Mutations in a minibinder against a Sulfobacillus glycolipid-binding domain

The starting design was a helical minibinder of 64 residues, with its second and third helices lying across the strands of a glycolipid-binding domain-containing protein from Sulfobacillus thermosulfidooxidans. All structures and binding outcomes described here were computed, not measured.

Target sequence: MYTVLWSSFDGAQKEYCLVKDDPVLGLRGQIISSGTADNPEPLWVSYEVECFENGMTRLVKVFSRGAEGQGHTLHLTHYPNGPWFANSQLLPDCDGLDDVDLGITPSTNMLAIRRLDLALEQSRDISVLWIRFPDLHIEILRQRYTSIGTYTYRYESLNSGYQADLVLSPLGIITQYGNLWTGRIWPDFPHS

Starting design: MNMDGLSEEDKKRVRELIQNMKDNPEDFNDSHAQIILILYQKSGMSVDQVMEEALKLRDEVLSS

A model of the two together, with the target as the first chain:
């Protein structure tokens, strides 16, 4: 169990995420944004992700709140190889999707990378439930992951053509997400 | 915890939330998130400063 601190390169966003791997992989994160060019409104996000033992996403809870007290809540649940429910409503056409992408954070990309367990130069295409911020609407996002080095992966959005190289630590945390985020273990000082 | 820039009413609310983090483990994350929001909206601190204070508070409460 450890805490990851992510910061955006523009300095507008900060995140901490508790990463758990007992009994299963899980994430609990808090995000503050002062606003970006793409999302100029200040935003606070609280989230939880829990996996099945096989690394597929079982549960996602997300709360977001903007500057005027506008809040959104999403509760996703997943049956293995079966349906997804959003706020207790069946999501059509999502059977067999295994992963979720929280669009405001690199944290969920770590889960997909661990589950895919790619050999060097191996690529895999997946479709995921993409949670868009600030309103938490859901889209299907097609992604390609390629292992390009010992702790380096190429991420591609097949919907948009966006591409970023992801650098992971030996602990499997993302320490760099293209030109968007940097990450490190908290606290920074060398007692580890 | 640095609460400079908060009104006395907001400081009182933060202290109540800190006490709730200590007393009610089931409310820990929600109370911590409310403190973060208060600091961010009302203290005048930068995003970096708010997150640093939030992590220090979390670690202090967990170590007590």
């Amino acid at each position: 169990m450890y805490t990851v601190l992510w910061s955006s390169f523009d300095g507008a966003q900060k995140e901490y995420c508790l990463v758990k791997d007992d009994p299963v992989l899980g994430l609990r994160g808090q995000i503050i944004s002062s606003g970006t060019a793409d999302n100029p409104e200040p935003l606070w996000v609280s989230y939880e992700v829990e996996c099945f033992e096989n690394g597929m996403t079982r549960l996602v809870k997300v709360f977001s709140r903007g500057a005027e007290g506008q809040g959104h809540t999403l509760h996703l649940t997943h049956y293995p190889n079966g349906p997804w429910f959003a706020n207790s409503q069946l999501l059509p056409d999502c059977d067999g999707l295994d992963d979720v992408d929280l669009g405001i954070t690199p944290s969920t990309n770590m889960l997909a990378i661990r589950r895919l367990d790619l050999a060097l130069e191996q690529s895999r295409d997946i479709s995921v439930l993409w949670i868009r911020f600030p309103d938490l609407h859901i889209e299907i996002l097609r992604q390609r992951y390629t292992s390009i080095g010992t702790y380096t992966y190429r991420y591609e959005s097949l919907n948009s053509g966006y591409q970023a190289d992801l650098v992971l630590s030996p602990l499997g945390i993302i320490t760099q997400y293209g030109n968007l985020w940097t990450g490190r273990i908290w606290p920074d000082f060398p007692h580890s | 915890m640095n609460m400079d820039g908060l009104s006395e009413e907001d400081k009182k609310r933060v202290r109540e939330l800190i006490q709730n983090m200590k007393d009610n483990p089931e409310d820990f994350n929600d109370s911590h998130a409310q403190i973060i929001l208060i600091l961010y909206q009302k203290s005048g601190m930068s995003v970096d400063q708010v997150m640093e204070e939030a992590l220090k508070l979390r670690d202090e409460v967990l170590s007590s």

On the binder's helix 2, His32 hydrogen-bonded to target Tyr16, while Ala33 rested on target Trp44 and Leu37 on target Arg65. Binder Ile36 and Tyr40 lay against target Ile32, as did Val47, Val50 and Met51 of helix 3. Binder Asp48 formed a salt bridge with target Lys14, and Arg58 and Asp59 hydrogen-bonded to target Thr3 and Trp186, respectively. Every mutation was in the binder, and each trial was built on and compared with the best design so far, the incumbent.

1. The trial of N29T, I36V, E52T and L55F ranked worse than the starting design, which remained the incumbent. The variant could not be placed reliably on the target. Binder Asn29 and Glu52 had only grazed the surface, but Ile36 had lain against target Gln30 and Ile32, and Leu55 against target Tyr16 and Trp186. Changing the size of these two hydrophobic side chains may have spoiled the fit.

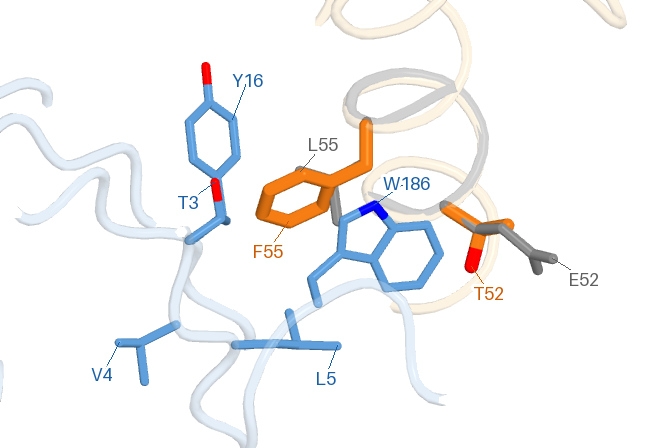
L55F and E52T are overlaid on the incumbent's pose near target Tyr16 and Trp186, with old side chains in gray, new ones in orange and target residues in blue. The close-ups each come from a single predicted structure, whose polar contacts are dashed; the text follows the consensus of the predictions, so the two can differ.

2. N29D with M51L came out far ahead in the prediction and became the incumbent. The binder shifted: its Asp29, Asp30 and Ala33 reached target Phe63, and Asp30 formed a salt bridge with target Arg65, while His32 left target Tyr16. On helix 3, Leu51 kept the methionine's contacts with target Lys14, Tyr16 and Ile32 and exchanged Glu15 for Trp44. The new anchorage at the start of helix 2 plausibly explained the gain, though neither mutation was tested alone.

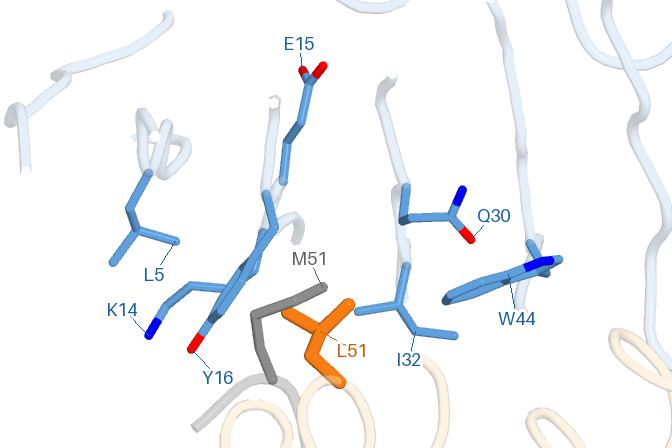
M51L is shown among target Lys14, Tyr16, Ile32 and Trp44.

3. Q41M and L62K gave a much poorer predicted binder and were discarded. Binder Gln41 had rested on target Pro42, and Leu62 had made no lasting contact. These peripheral positions offered little explanation for why the variant lacked a dependable pose.

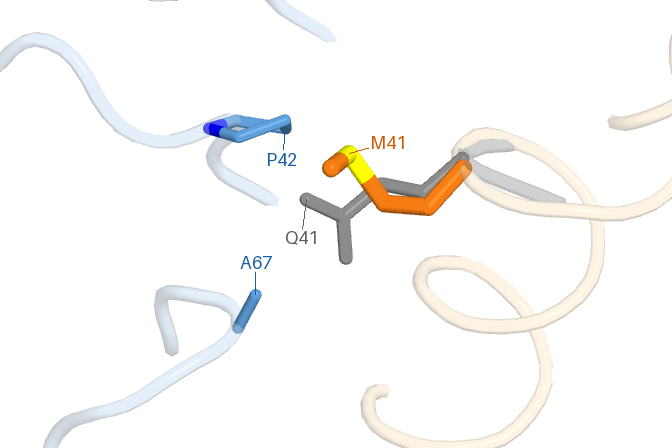
Q41M is superimposed on the incumbent's pose beside target Pro42 and Ala67.

4. V47W with R58E was expected to reduce affinity greatly, so the incumbent stood. Binder Trp47 extended the valine's contact with target Lys14 to Ala12, Ile32 and Ser33. Binder Glu58 hydrogen-bonded to target Gln30, where the arginine had sat close to the like charge of target Arg28. Both changes looked favorable locally, but binder Leu51 lost target Tyr16, suggesting that helix 3 was seated less well.

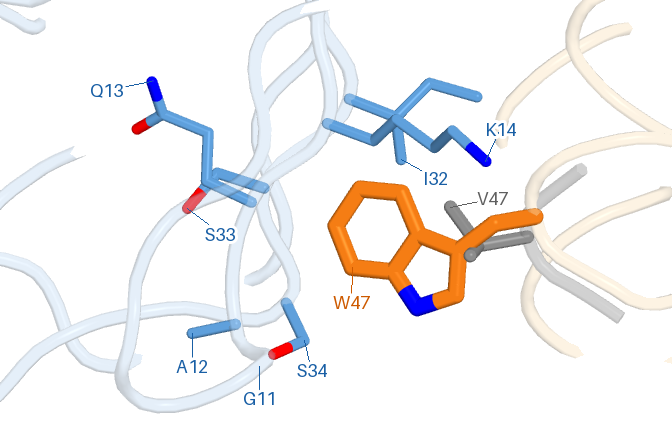
V47W is shown with target Ala12, Lys14, Ile32 and Ser33.

5. The combination D29F, Q34Y, Y40S and A54R ranked far worse and was dropped. No reliable pose emerged. Binder Asp29 had touched target Phe63, and Gln34 target Arg65. Serine removed the ring with which binder Tyr40 had covered target Ile32, Ser34 and Pro42, and arginine put a long, charged chain where Ala54 had met target Trp44. Lost packing and crowding were both possible causes.

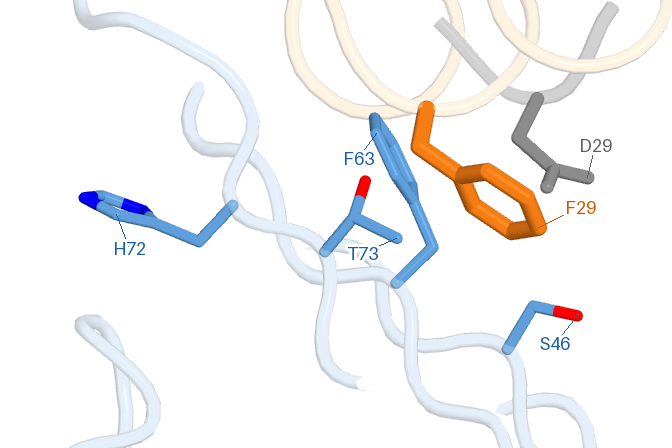
D29F is laid onto the incumbent's pose near target Ser46 and Phe63.

6. Together, N20D, Y40L, L51M and D59E made a better predicted binder, and all were carried forward. Binder Leu40 kept target Ile32 and Ser34 but released Pro42. The restored Met51 retained the leucine's partners and added target Glu15 and Ile31, while binder Ile36 and Val50 gained target Ile32, and Arg58 moved away from target Arg28. Because neither Asp20 nor Glu59 held steady contact with the target, closer packing around target Ile32 seemed the likelier source of the improvement.

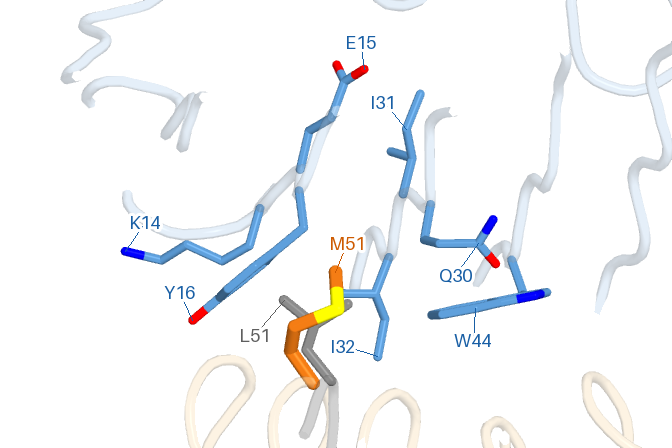
L51M is shown against target Lys14, Glu15, Tyr16, Ile31, Ile32 and Trp44.

7. With D29F and A33L, the design fell far behind in the prediction, leaving the incumbent in place. Binder Asp29 had lain on target Phe63, and the small Ala33 against target Trp44 and Arg65. The variant found no convincing placement, perhaps because the larger side chains held helix 2 off the strands.

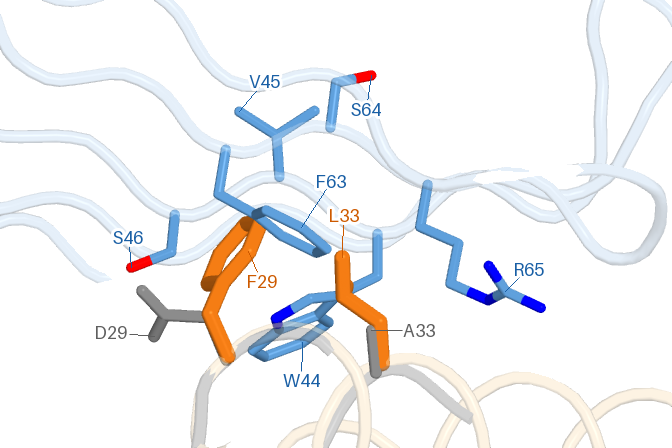
D29F and A33L are overlaid on the incumbent's pose by target Trp44, Phe63 and Arg65.

8. H32F, L40F, D48F and R58M ranked far below the incumbent and were not kept. The binder adopted a different pose, in which Met58 touched target Tyr16 instead of Gln30 and none of the new phenylalanines held a steady contact. Binder His32 had touched target Trp44, Leu40 had covered target Ile32 and Ser34, and Asp48 had paired with target Lys14. Added aromatic surface apparently could not replace that fit and charge pairing.

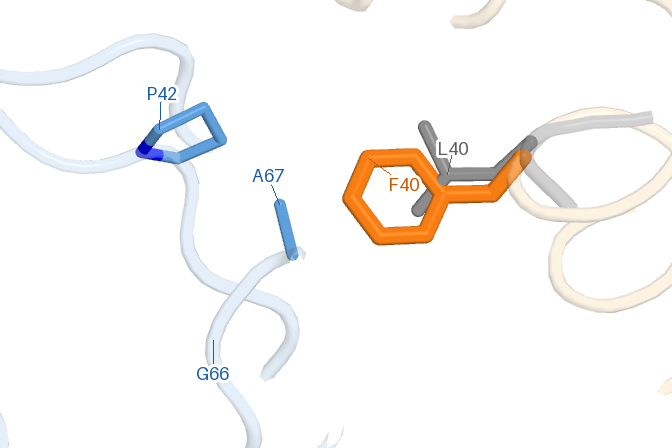
L40F is shown near target Pro42, Gly66 and Ala67, with the incumbent laid onto the variant's pose.

9. A large reduction in affinity was predicted for I36M, L37M, L40F and V47Y, and the incumbent was retained. The variant had no trustworthy pose. Binder Leu37 had nestled among target Pro42, Leu43, Arg65 and Gly66, while Ile36, Leu40 and Val47 had met target Trp44, Ile32 and Lys14, respectively. The replacements were largely nonpolar too, so their greater length or bulk was the probable difficulty.

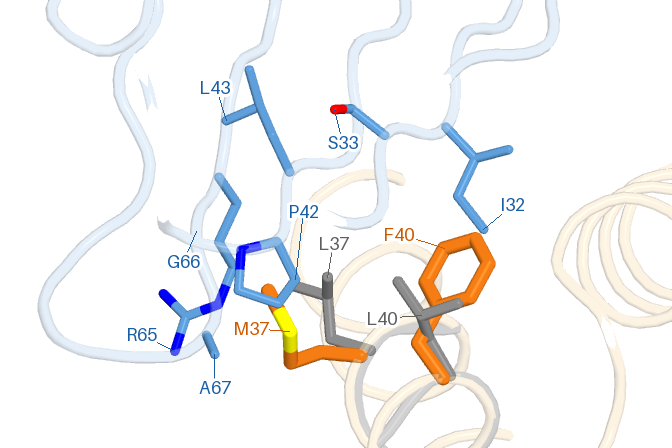
L37M and L40F are superimposed on the incumbent's pose near target Ile32, Pro42, Leu43 and Arg65.

10. D29Q and D30N yielded a poorer predicted binder and were set aside. Both amides still touched target Phe63, but binder Asn30 offered target Arg65 a neutral hydrogen bond in place of the aspartate's salt bridge. Binder Met51 also lost target Glu15. The result suggested that negative charge at the start of helix 2 was useful, without separating the two positions.

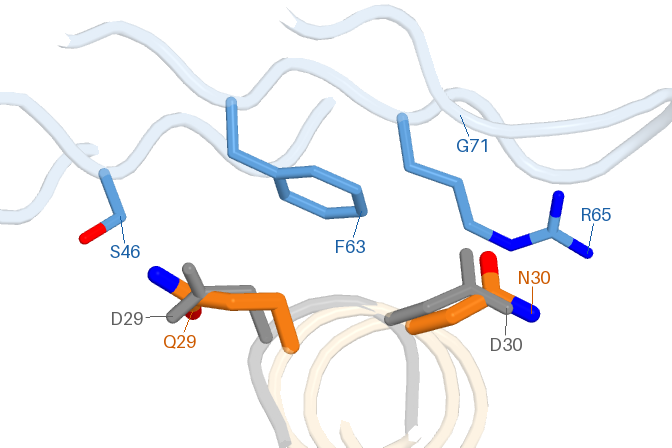
D30N and D29Q are shown beside target Phe63 and Arg65.

11. H32I with I36A was expected to enhance affinity, and this variant took over as the incumbent. Binder Ile32 only brushed target Trp44, on which the histidine had rested, and Ala36 kept that tryptophan while giving up target Ile32. Binder Leu37 now reached target Trp44 as well, and Val47 gained target Ala12 and Gln13, although a few contacts elsewhere lapsed. Less bulk on this face of helix 2 may have let the neighboring residues settle closer.

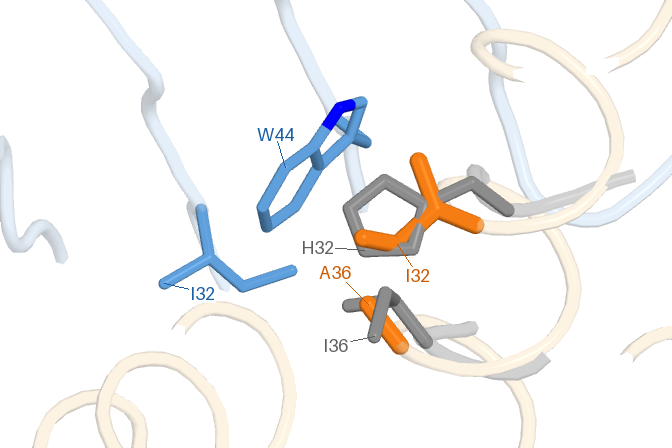
I36A and H32I are shown with target Ile32 and Trp44.

12. The pair Q34S and L37Q ranked much worse and was rejected. Binder Ser34 hydrogen-bonded to target Arg65, against which the glutamine had lain, and Gln37 bonded to the backbone of target Ala67. However, the leucine's packing with target Pro42, Leu43, Trp44, Arg65 and Gly66 disappeared, and binder Ala36 lost target Trp44. The new polar bonds were probably a poor exchange for a buried hydrophobic side chain.

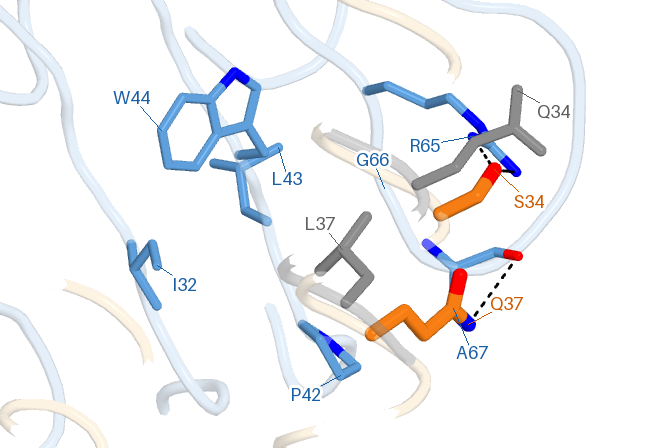
L37Q and Q34S are shown among target Pro42, Trp44, Arg65, Gly66 and Ala67.

13. A33L, Q41M, D48N and R58I came out far behind in the prediction, and the incumbent was unchanged. No pose could be assigned with confidence. Leucine again replaced the alanine facing target Trp44 and Arg65, methionine replaced the glutamine on target Pro42, and asparagine removed the charge that had paired with target Lys14. Any relief from taking binder Arg58 away from target Arg28 was evidently insufficient.

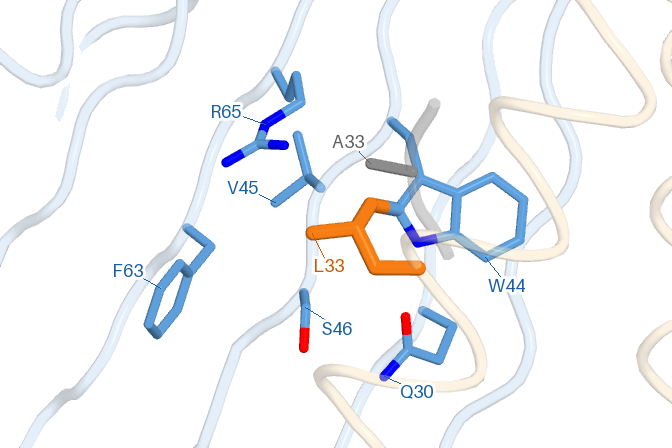
A33L is shown near target Trp44, Phe63 and Arg65.

14. D29S, A36L, V47A and R58S were predicted to reduce affinity sharply and were not adopted. The variant's placement was uncertain. It had lost the aspartate on target Phe63 and the arginine near target Arg28, and had regained bulk beside target Trp44. Alanine was also probably too short to cover target Ala12, Gln13, Lys14 and Ile32 as binder Val47 had.

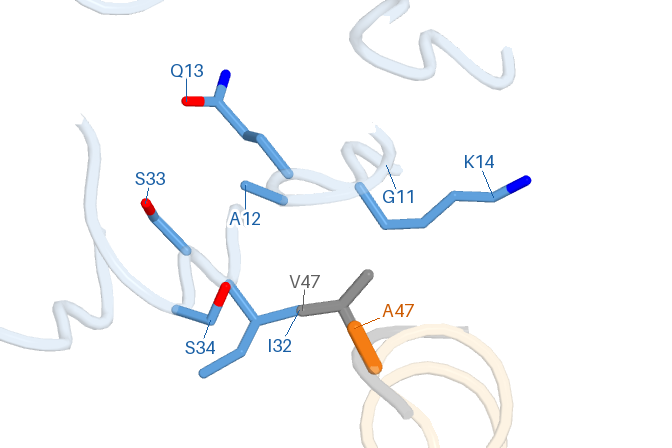
V47A is laid onto the incumbent's pose by target Ala12, Gln13, Lys14 and Ile32.

15. The D29I and M51V variant was a far poorer predicted binder than the incumbent, which stayed. It did not dock reliably. Binder Met51 had spanned target Lys14, Tyr16, Gln30, Ile31, Ile32 and Trp44, a reach that a short, branched valine was unlikely to match. Replacing the aspartate on target Phe63 may also have contributed.

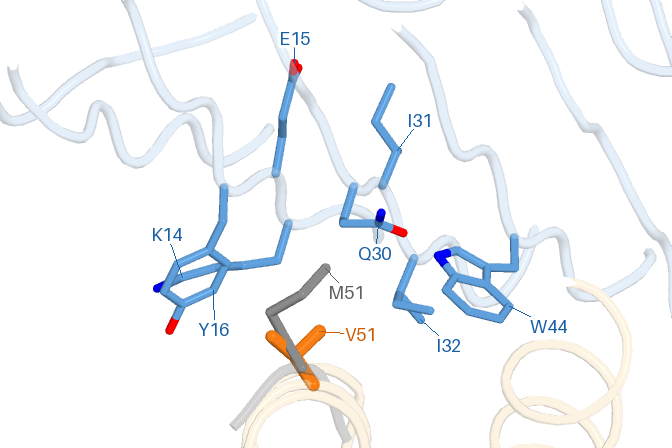
M51V is shown among target Lys14, Tyr16, Gln30, Ile32 and Trp44.

16. L40I with M51P ranked far worse and was also left behind, again without a dependable pose. Isoleucine moved the side-chain branch where binder Leu40 had met target Ile32 and Ser34. Proline removed the methionine's broad contact with the strands and, lacking a backbone NH, may have distorted helix 3.

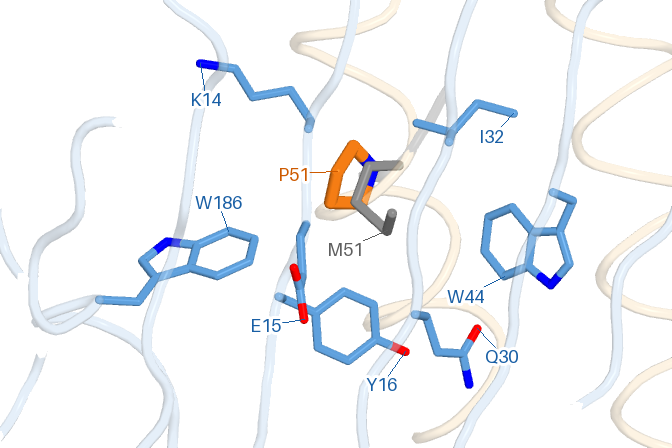
M51P is shown near target Lys14, Tyr16, Ile32 and Trp44.

The best design was that of trial 11, which ranked far better than the start and had a confidently predicted interface. It carried N20D, N29D, H32I, I36A, Y40L and D59E, with position 51 returned to methionine.

Final design: MNMDGLSEEDKKRVRELIQDMKDNPEDFDDSIAQIALILLQKSGMSVDQVMEEALKLREEVLSS

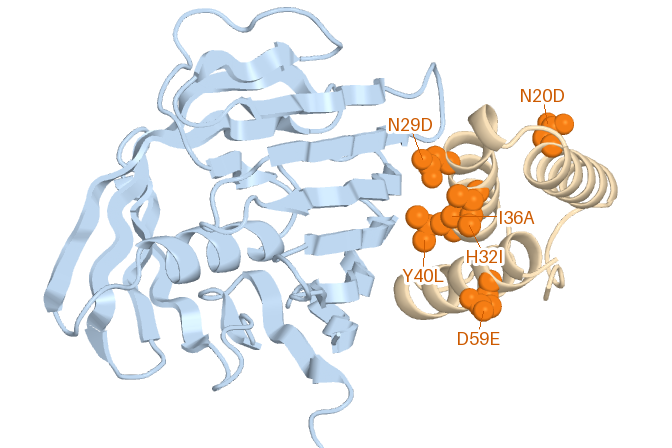
The whole final complex is shown with the target in pale blue, the binder in pale orange and the side chains that differ from the start as orange spheres.

Because mutations always came in groups, the preferences at individual positions were inferred. The predictions favored a close-fitting nonpolar core over target Ile32 and Trp44. On the binder, this meant a long, flexible methionine at 51 (leucine was also accommodated), leucines at 37 and 40, valines at 47 and 50, and small alanines at 33, 36 and 54. They favored acidic binder residues around that core: Asp29 and Asp30 by target Phe63, with Asp30 paired to target Arg65, and Asp48 paired to target Lys14. They disfavored designs that added aromatic bulk to the binding face, enlarged the alanines, made position 37 polar, removed either salt bridge, or put valine or proline at 51. Binder Arg58 remained near a like charge, yet no variant that replaced it ranked better.